# Editing an antibody Fv against a Desulfosporinus HPt domain

The target was an HPt domain-containing protein from Desulfosporosinus, and the sequence used may represent one domain of it. The site was a largely helical surface that mixed acidic side chains with leucines and tyrosines.

Target sequence: MNFTCRYDLKGFSNELGLPLKDMADLFSELIKEIKGELLEARNVLETRNLESLKQINHNIKGISANYRILDLYEQSCQISNALKISCDNQTLQSLFDNLFLTFESAVQEIIAFFAHEGIDISQ

Starting Fv: VH: QVQLVQSGAEVKKPGASVKVSCKGSGYRFTFSGMHWVRQAPGQRLEWIGEIIPLVKKGKYNQKFKGRVTLTVDISASTAYMELSSLRSEDTAVYYCARQPYSGLTGIEIWGQGTLVTVSS VL: DVVMTQSPLSLPVTPGEPASISCRSSQSLLHENFGTFLNWYLQKPGQSPQLLIYGASNRASGVPDRFSGSGSGTDFTLKISRVEAEDVGVYYCMQNLQSPLTFGQGTKVEIK

Here is the predicted structure of the unmutated complex.
Amino acid sequence: MNFTCRYDLKGFSNELGLPLKDMADLFSELIKEIKGELLEARNVLETRNLESLKQINHNIKGISANYRILDLYEQSCQISNALKISCDNQTLQSLFDNLFLTFESAVQEIIAFFAHEGIDISQ
Amino acid sequence: QVQLVQSGAEVKKPGASVKVSCKGSGYRFTFSGMHWVRQAPGQRLEWIGEIIPLVKKGKYNQKFKGRVTLTVDISASTAYMELSSLRSEDTAVYYCARQPYSGLTGIEIWGQGTLVTVSS
Amino acid sequence: DVVMTQSPLSLPVTPGEPASISCRSSQSLLHENFGTFLNWYLQKPGQSPQLLIYGASNRASGVPDRFSGSGSGTDFTLKISRVEAEDVGVYYCMQNLQSPLTFGQGTKVEIK
């Protein structure tokens, strides 16, 4: 099977000056954190608590930028814009659903990257 | 609320070491980066380094390489900066400052500062 | 290291009037995907630095809208539309694109 990863994790490891093993530990915690935020967003969307959604999205956007997960960052930027104009709840639901799907895809690629480097990221 | 509380002022002689503590509260200590920044009297702010508590690894300004050690005690939610082989030029206020991994800003919350005076 | 150069280094102001502080970096602070890594801090007398602006133009939480940041690449400006007495202190630009993180010399803003 041909290995590909959308994210330059080896280049990012060099930029941070951290061995891949330490990066794997950071990414394991990042995955847990983003997953928790996205699950909370589902609960909060039912009550349309916009301040909580803004905070959740801000957190995901910050983590995505700091860890160079570009597609999550870009989608979080779209959600930031939607929240500024107070778009309807169905639109917000759709954007967060898409963010969650992108997150799950990113997780699989990150796990596959570290596995290819001989490092197991446990879930 | 997020707070960083630093240890008190220190007076040291040249050649000694100093260890400044920074206790964090109101946030998840292991997931945030902790920066150290100093300011000598009348001088600009100067970055010393950053420690990532989860992996207990730091990045250091090369100016301080070999003299600075950053450590953490995760159970106490406390970061430490130790500066060795002190010189009079090291007289400064030393700040810890938090970088939330969830934020885009890098450094947001600062401790109150610790004056370290190095004199004969 | 990325060198950060501020001007002016001293800026006497009259309350109610605008103020402007320039910062120049020795390298571009623009990341092709994640924006500009330029921040502004205010250190009021006897206090720790506080974040004013991040990403060149975004106000930090709780910062009054009289503060604005602009610029691109290597040239940046902090503006205060109407200076208040509480705005006195030393203003620093800082880049967080490359290690080591580096600060400008500071601009001391004081009431004349």

Binder residues carry H: for the heavy chain or L: for the light chain, and target residues have no prefix. Numbering runs sequentially along each chain and follows no antibody scheme. Every structure and binding outcome described here was computed, not measured.

Step 1. H:V55→I + H:K57→I changed CDR-H2 of the starting design, where the valine touched D22 and L26, and the lysine touched L18 and formed a salt bridge with D22. The pair was predicted to diminish binding. No reliable pose emerged. Losing the charge pair was a plausible cause, although the edits were not separated.

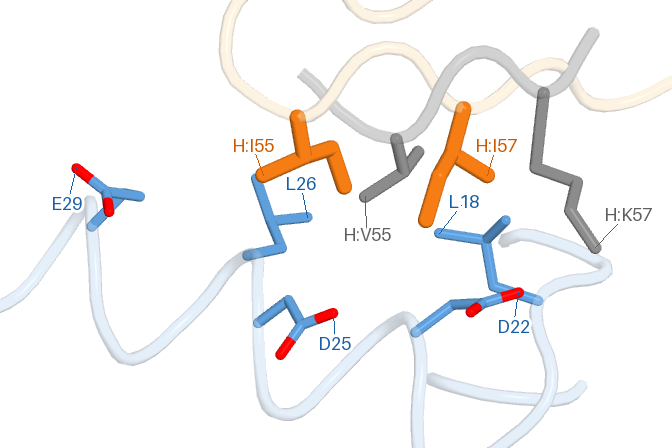
H:V55→I + H:K57→I near L18, D22 and L26, with old side chains gray, new ones orange and target residues blue. In every panel, a dashed line is a polar contact in that particular model; only those that persist from model to model count as bonds in the text.

Step 2. H:Y101→L + L:F34→V replaced two aromatic residues. The CDR-H3 tyrosine lay against Y67 and made backbone hydrogen bonds with I63 and N66, while the CDR-L1 phenylalanine touched A65, R68, L70 and Y73. Predicted binding diminished. The complex could not be modelled with confidence, perhaps because the smaller side chains covered too little surface.

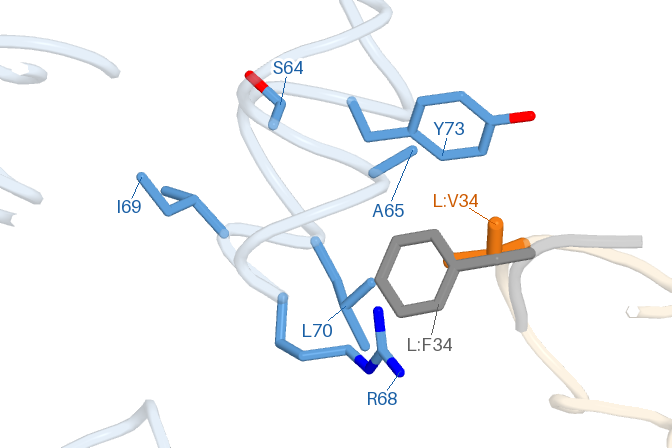
L:F34→V beside A65, R68, L70 and Y73.

Step 3. H:S102→T added a methyl group to a CDR-H3 serine that touched N59 and I63. Binding was predicted to stay about the same, and the edit was not kept. The threonine had no stable contact, suggesting that the serine's contacts contributed little.

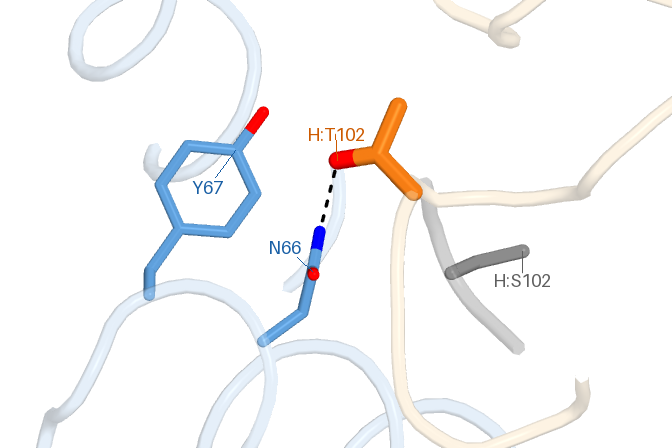
H:S102→T near N66 and Y67, with the old binder overlaid on the new pose.

Step 4. L:N33→V altered a CDR-L1 residue resting against L70. This single edit was predicted to diminish binding sharply. It left no trustworthy pose. Although valine might seem a natural partner for leucine, the loop may have needed asparagine's polarity or backbone preferences.

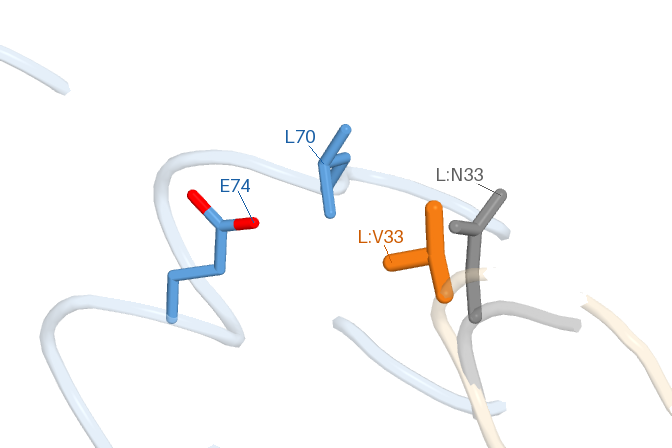
L:N33→V near L70 and E74.

Step 5. H:Y27→K replaced a CDR-H1 tyrosine that had no lasting contact with the target. The edit was predicted to boost binding and entered the running best. The lysine made no stable contact either, while H:R28 lost its salt bridge to E29 and H:L104 left K61 and G62. These contacts did not explain the gain, though longer-range attraction to the acidic surface may have helped.

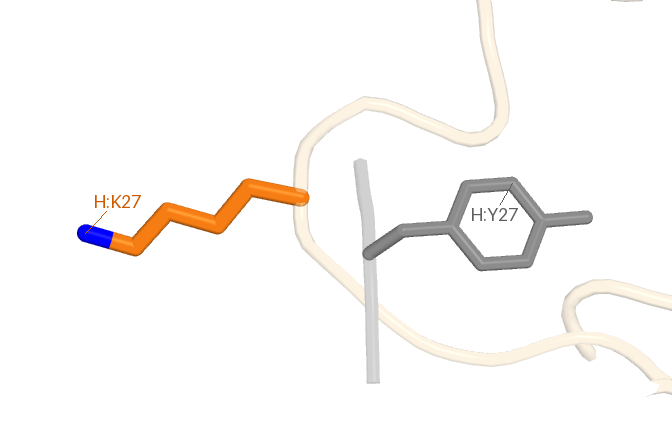
H:Y27→K, with the old binder overlaid on the new pose and no target residue close enough to draw.

Step 6. H:V55→I + H:Y101→R + H:I107→D spanned CDR-H2 and CDR-H3. In the running best, the valine touched L18 and D22, the tyrosine met I63 through packing and a backbone hydrogen bond, and H:I107 had no regular partner. Together the edits were predicted to boost binding greatly, and all were carried forward. The pose shifted: H:I55 lay against D25 and L26, and H:D107 grazed H58. H:R101 touched L16, hydrogen-bonded to the E15 backbone, and made backbone hydrogen bonds to N66 and R68. Elsewhere H:K27 gained a salt bridge with E37 and H:F31 reached N59 and I63, although H:L54 and H:K57 lost some packing. The new polar network probably helped, but no single edit could be credited.

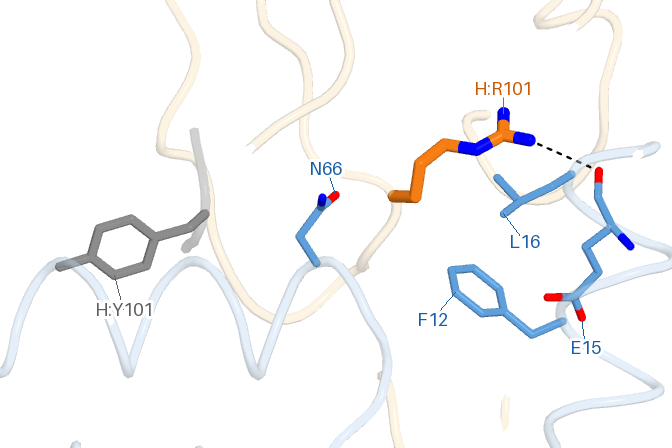
H:Y101→R among F12, E15, L16 and N66, with the old binder overlaid on the new pose.

Step 7. H:I52→L + H:I55→V + L:F37→Y changed two CDR-H2 isoleucines on L26, the second also touching D25, and a CDR-L1 phenylalanine against R68. The combination was predicted to diminish binding. H:V55 retained its partners, but H:L52 only brushed L18, L26 and Y67. L:Y37 hydrogen-bonded to R68, while H:R101 lost its own bond to that residue. Looser packing at L26 or the exchange at R68 may have been responsible.

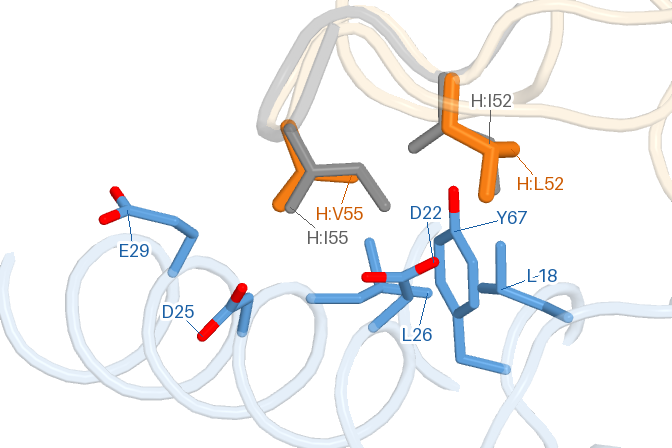
H:I52→L + H:I55→V near L18, D25, L26 and Y67.

Step 8. H:L54→V + H:Q99→L shortened a CDR-H2 leucine touching L26, E29, L30 and E33, and replaced a CDR-H3 glutamine that grazed N66. A boost in binding was predicted, and both edits joined the running best. H:V54 touched only E29, and H:L99 still grazed N66. H:K27 added a salt bridge to E33, H:F31 traded N59 and I63 for E29, and H:K57 regained packing against D22. The smaller valine may have let the acidic helix settle against both lysines, although its effect was not isolated.

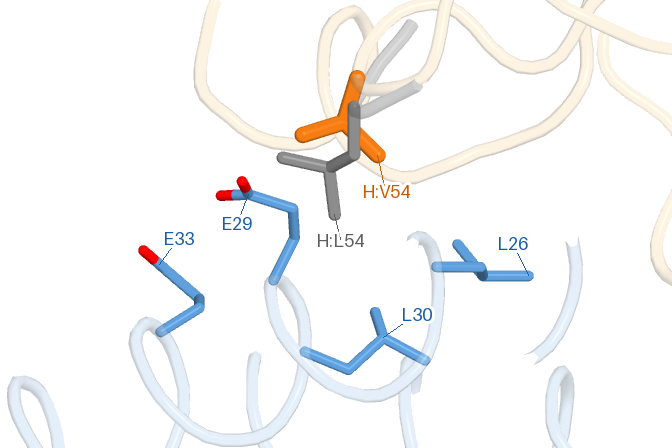
H:L54→V beside L26, E29, L30 and E33.

Step 9. H:P100→G removed a CDR-H3 proline in marginal contact with N66. Predicted binding was essentially unchanged, so the proline stayed. Glycine was equally peripheral, L:F34 gained A65, and H:R101 lost its bond to R68. The proline's rigidity appeared dispensable.

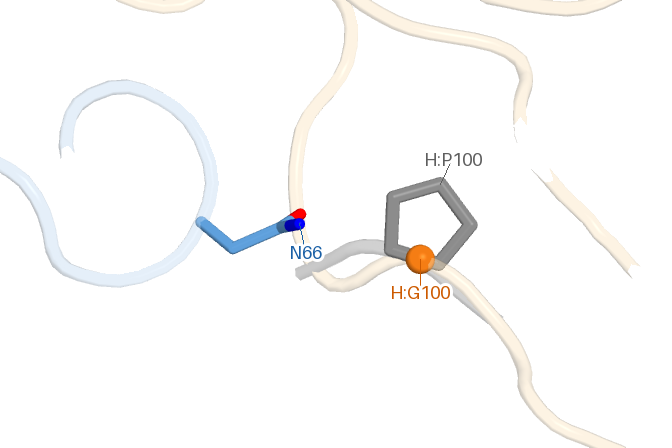
H:P100→G near N66.

Step 10. H:K27→H + L:F34→Q replaced the lysine bridging E33 and E37 and the ring lying against R68 and L70. The pair was predicted to diminish binding severely. H:H27 touched E33 without either salt bridge, and L:Q34 hydrogen-bonded to R68 but left L70. Packing by H:I52 and L:F37 also disappeared. Histidine is mostly uncharged at neutral pH, so lost attraction and lost nonpolar contact probably outweighed the new hydrogen bonding.

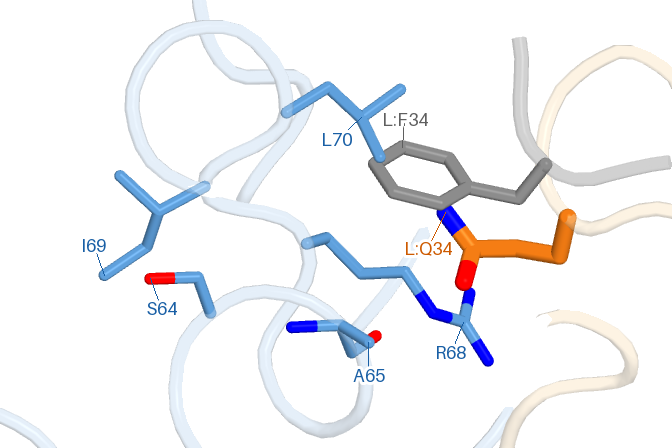
L:F34→Q beside A65, R68 and L70.

Step 11. H:S32→T + H:V54→D + L:S99→T involved three loops. The CDR-H1 serine grazed N66 and Y67, and the valine touched E29. The CDR-L3 serine paired its backbone with that of E15 and hydrogen-bonded to the L16 backbone. Predicted binding diminished greatly. Both heavy-chain positions kept their partners, but L:T99 lost its hydrogen bonds, H:K27 its bridge to E33, and H:R28 a hydrogen bond to H58. Repulsion between H:D54 and E29 and disruption of CDR-L3 were both plausible causes.

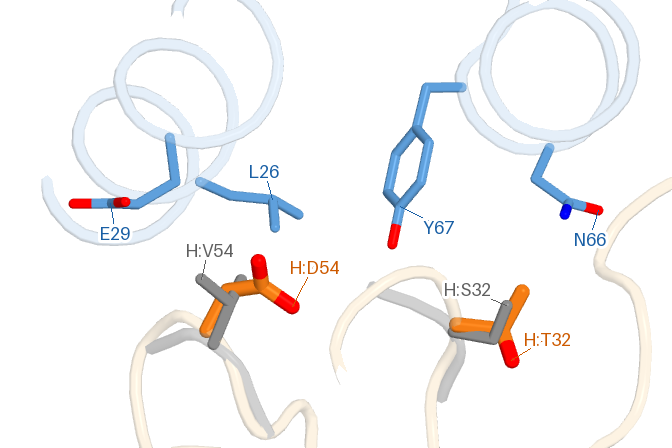
H:S32→T + H:V54→D near L26, E29, N66 and Y67.

Step 12. L:F34→H exchanged the ring against R68 and L70 for a smaller, more polar one. It made little difference to predicted binding and was not adopted. Histidine kept both contacts, suggesting that a flat ring mattered more here than strong hydrophobicity.

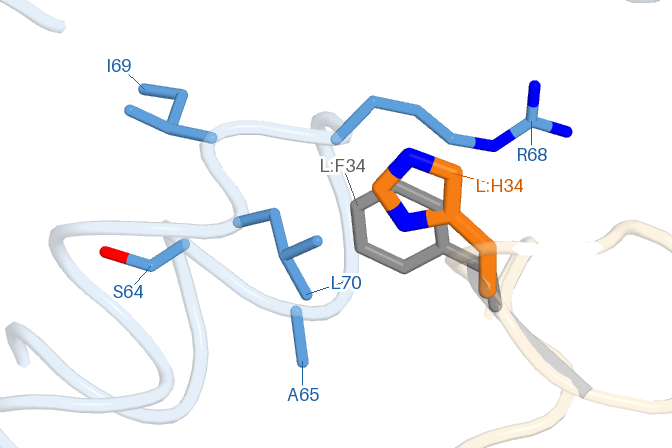
L:F34→H beside A65, R68 and L70.

Step 13. H:L99→V trimmed a CDR-H3 residue that scarcely reached N66. Binding was predicted to hold level, and the leucine remained. Valine made the same faint contact, so this position probably contributed little directly.

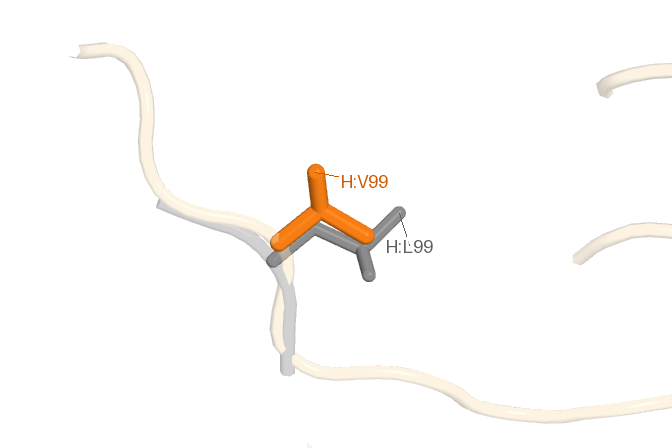
H:L99→V, with no target residue close enough to draw.

Step 14. H:I52→V + H:G58→I + L:S99→R altered the isoleucine on L26, a CDR-H2 glycine grazing L18, and the serine bonded to E15 and L16. These edits were predicted to diminish binding steeply. H:V52 hardly reached L26, neither H:I58 nor L:R99 held a contact, and neighbouring L:Q98 left E15. Weaker packing and lost hydrogen bonds offered likely explanations, and replacing glycine may also have strained its loop.

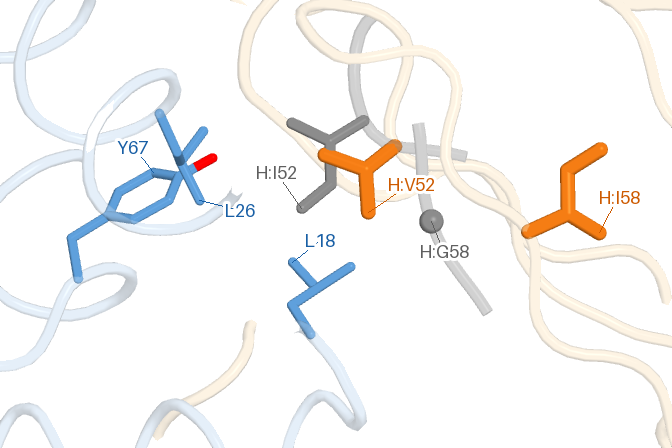
H:I52→V + H:G58→I near L18, L26 and Y67.

Step 15. H:L99→Y + L:Q98→N + L:S99→Y changed the leucine grazing N66, the CDR-L3 glutamine against E15, and the serine bonded to E15 and L16. Diminished binding was predicted. H:Y99 remained peripheral, L:N98 lost contact, and L:Y99 lay against E15 and L16 without hydrogen bonds. Added bulk apparently could not replace the polar fit of CDR-L3.

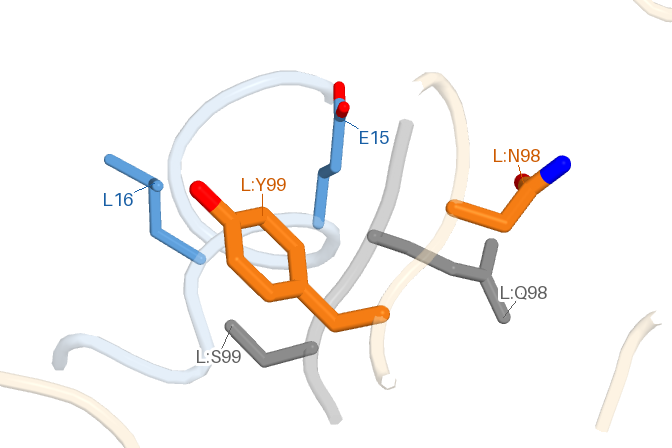
L:Q98→N + L:S99→Y beside E15 and L16.

Step 16. H:L104→V shortened a CDR-H3 residue resting on Y73. Predicted binding was about the same, leaving the running best in place. Valine still reached Y73, and L:F34 gained A65 and Y73, so either aliphatic side chain seemed adequate.

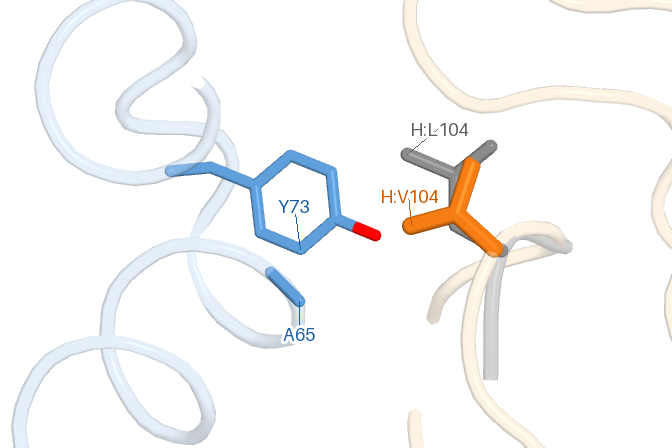
H:L104→V near A65 and Y73.

Step 17. L:S99→D changed only the serine bonded to the backbones of E15 and L16. It was predicted to diminish binding. Aspartate kept the backbone pairing with E15 but merely touched L16, whose backbone now bonded to H:K59. Unlike serine, a charged aspartate side chain cannot donate a hydrogen bond, and it may also have repelled E15.

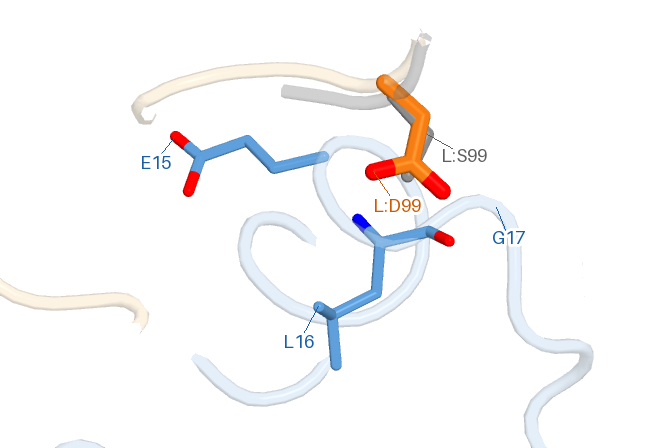
L:S99→D beside E15, L16 and G17.

The best design overall came from step 8 and carried H:Y27→K + H:L54→V + H:V55→I + H:Q99→L + H:Y101→R + H:I107→D. Together these edits were predicted to boost binding greatly over the start, and the interface was modelled with confidence.

Final Fv: VH: QVQLVQSGAEVKKPGASVKVSCKGSGKRFTFSGMHWVRQAPGQRLEWIGEIIPVIKKGKYNQKFKGRVTLTVDISASTAYMELSSLRSEDTAVYYCARLPRSGLTGDEIWGQGTLVTVSS VL: DVVMTQSPLSLPVTPGEPASISCRSSQSLLHENFGTFLNWYLQKPGQSPQLLIYGASNRASGVPDRFSGSGSGTDFTLKISRVEAEDVGVYYCMQNLQSPLTFGQGTKVEIK

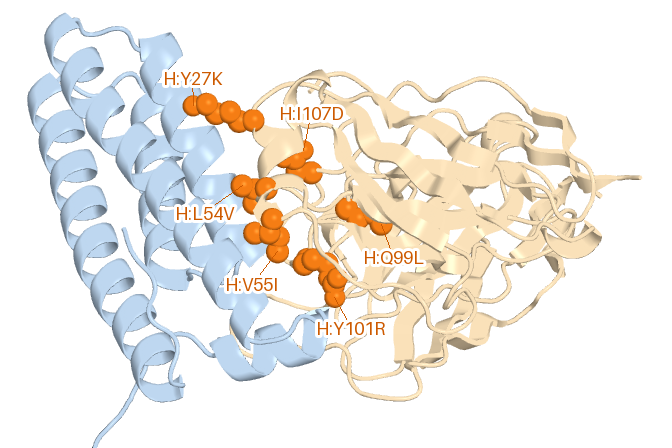
The whole final complex, with the target pale blue, the binder pale orange and side chains that differ from the start as orange spheres.

The predictions favored positive charge facing the target's acidic helix, with H:K27 at E33 and E37 and H:K57 at D22. Between these sat nonpolar side chains: H:I52 and H:I55 on L26, with H:F31 and a compact H:V54 at E29. They also favored hydrogen bonding to the E15 and L16 backbone, supplied by the long H:R101 and the small L:S99. Around R68 and L70, the preferred arrangement kept L:N33, L:F37 and a flat ring at L:34.

Tested replacements at H:100 and H:104, and valine at H:99, made little difference. The clearest edits to avoid were L:N33→V and L:S99→D, each of which diminished predicted binding alone. With less certainty, the combined edits argued against removing either salt-bridging lysine, reshaping H:I52, placing an acid opposite E29, or enlarging L:S99.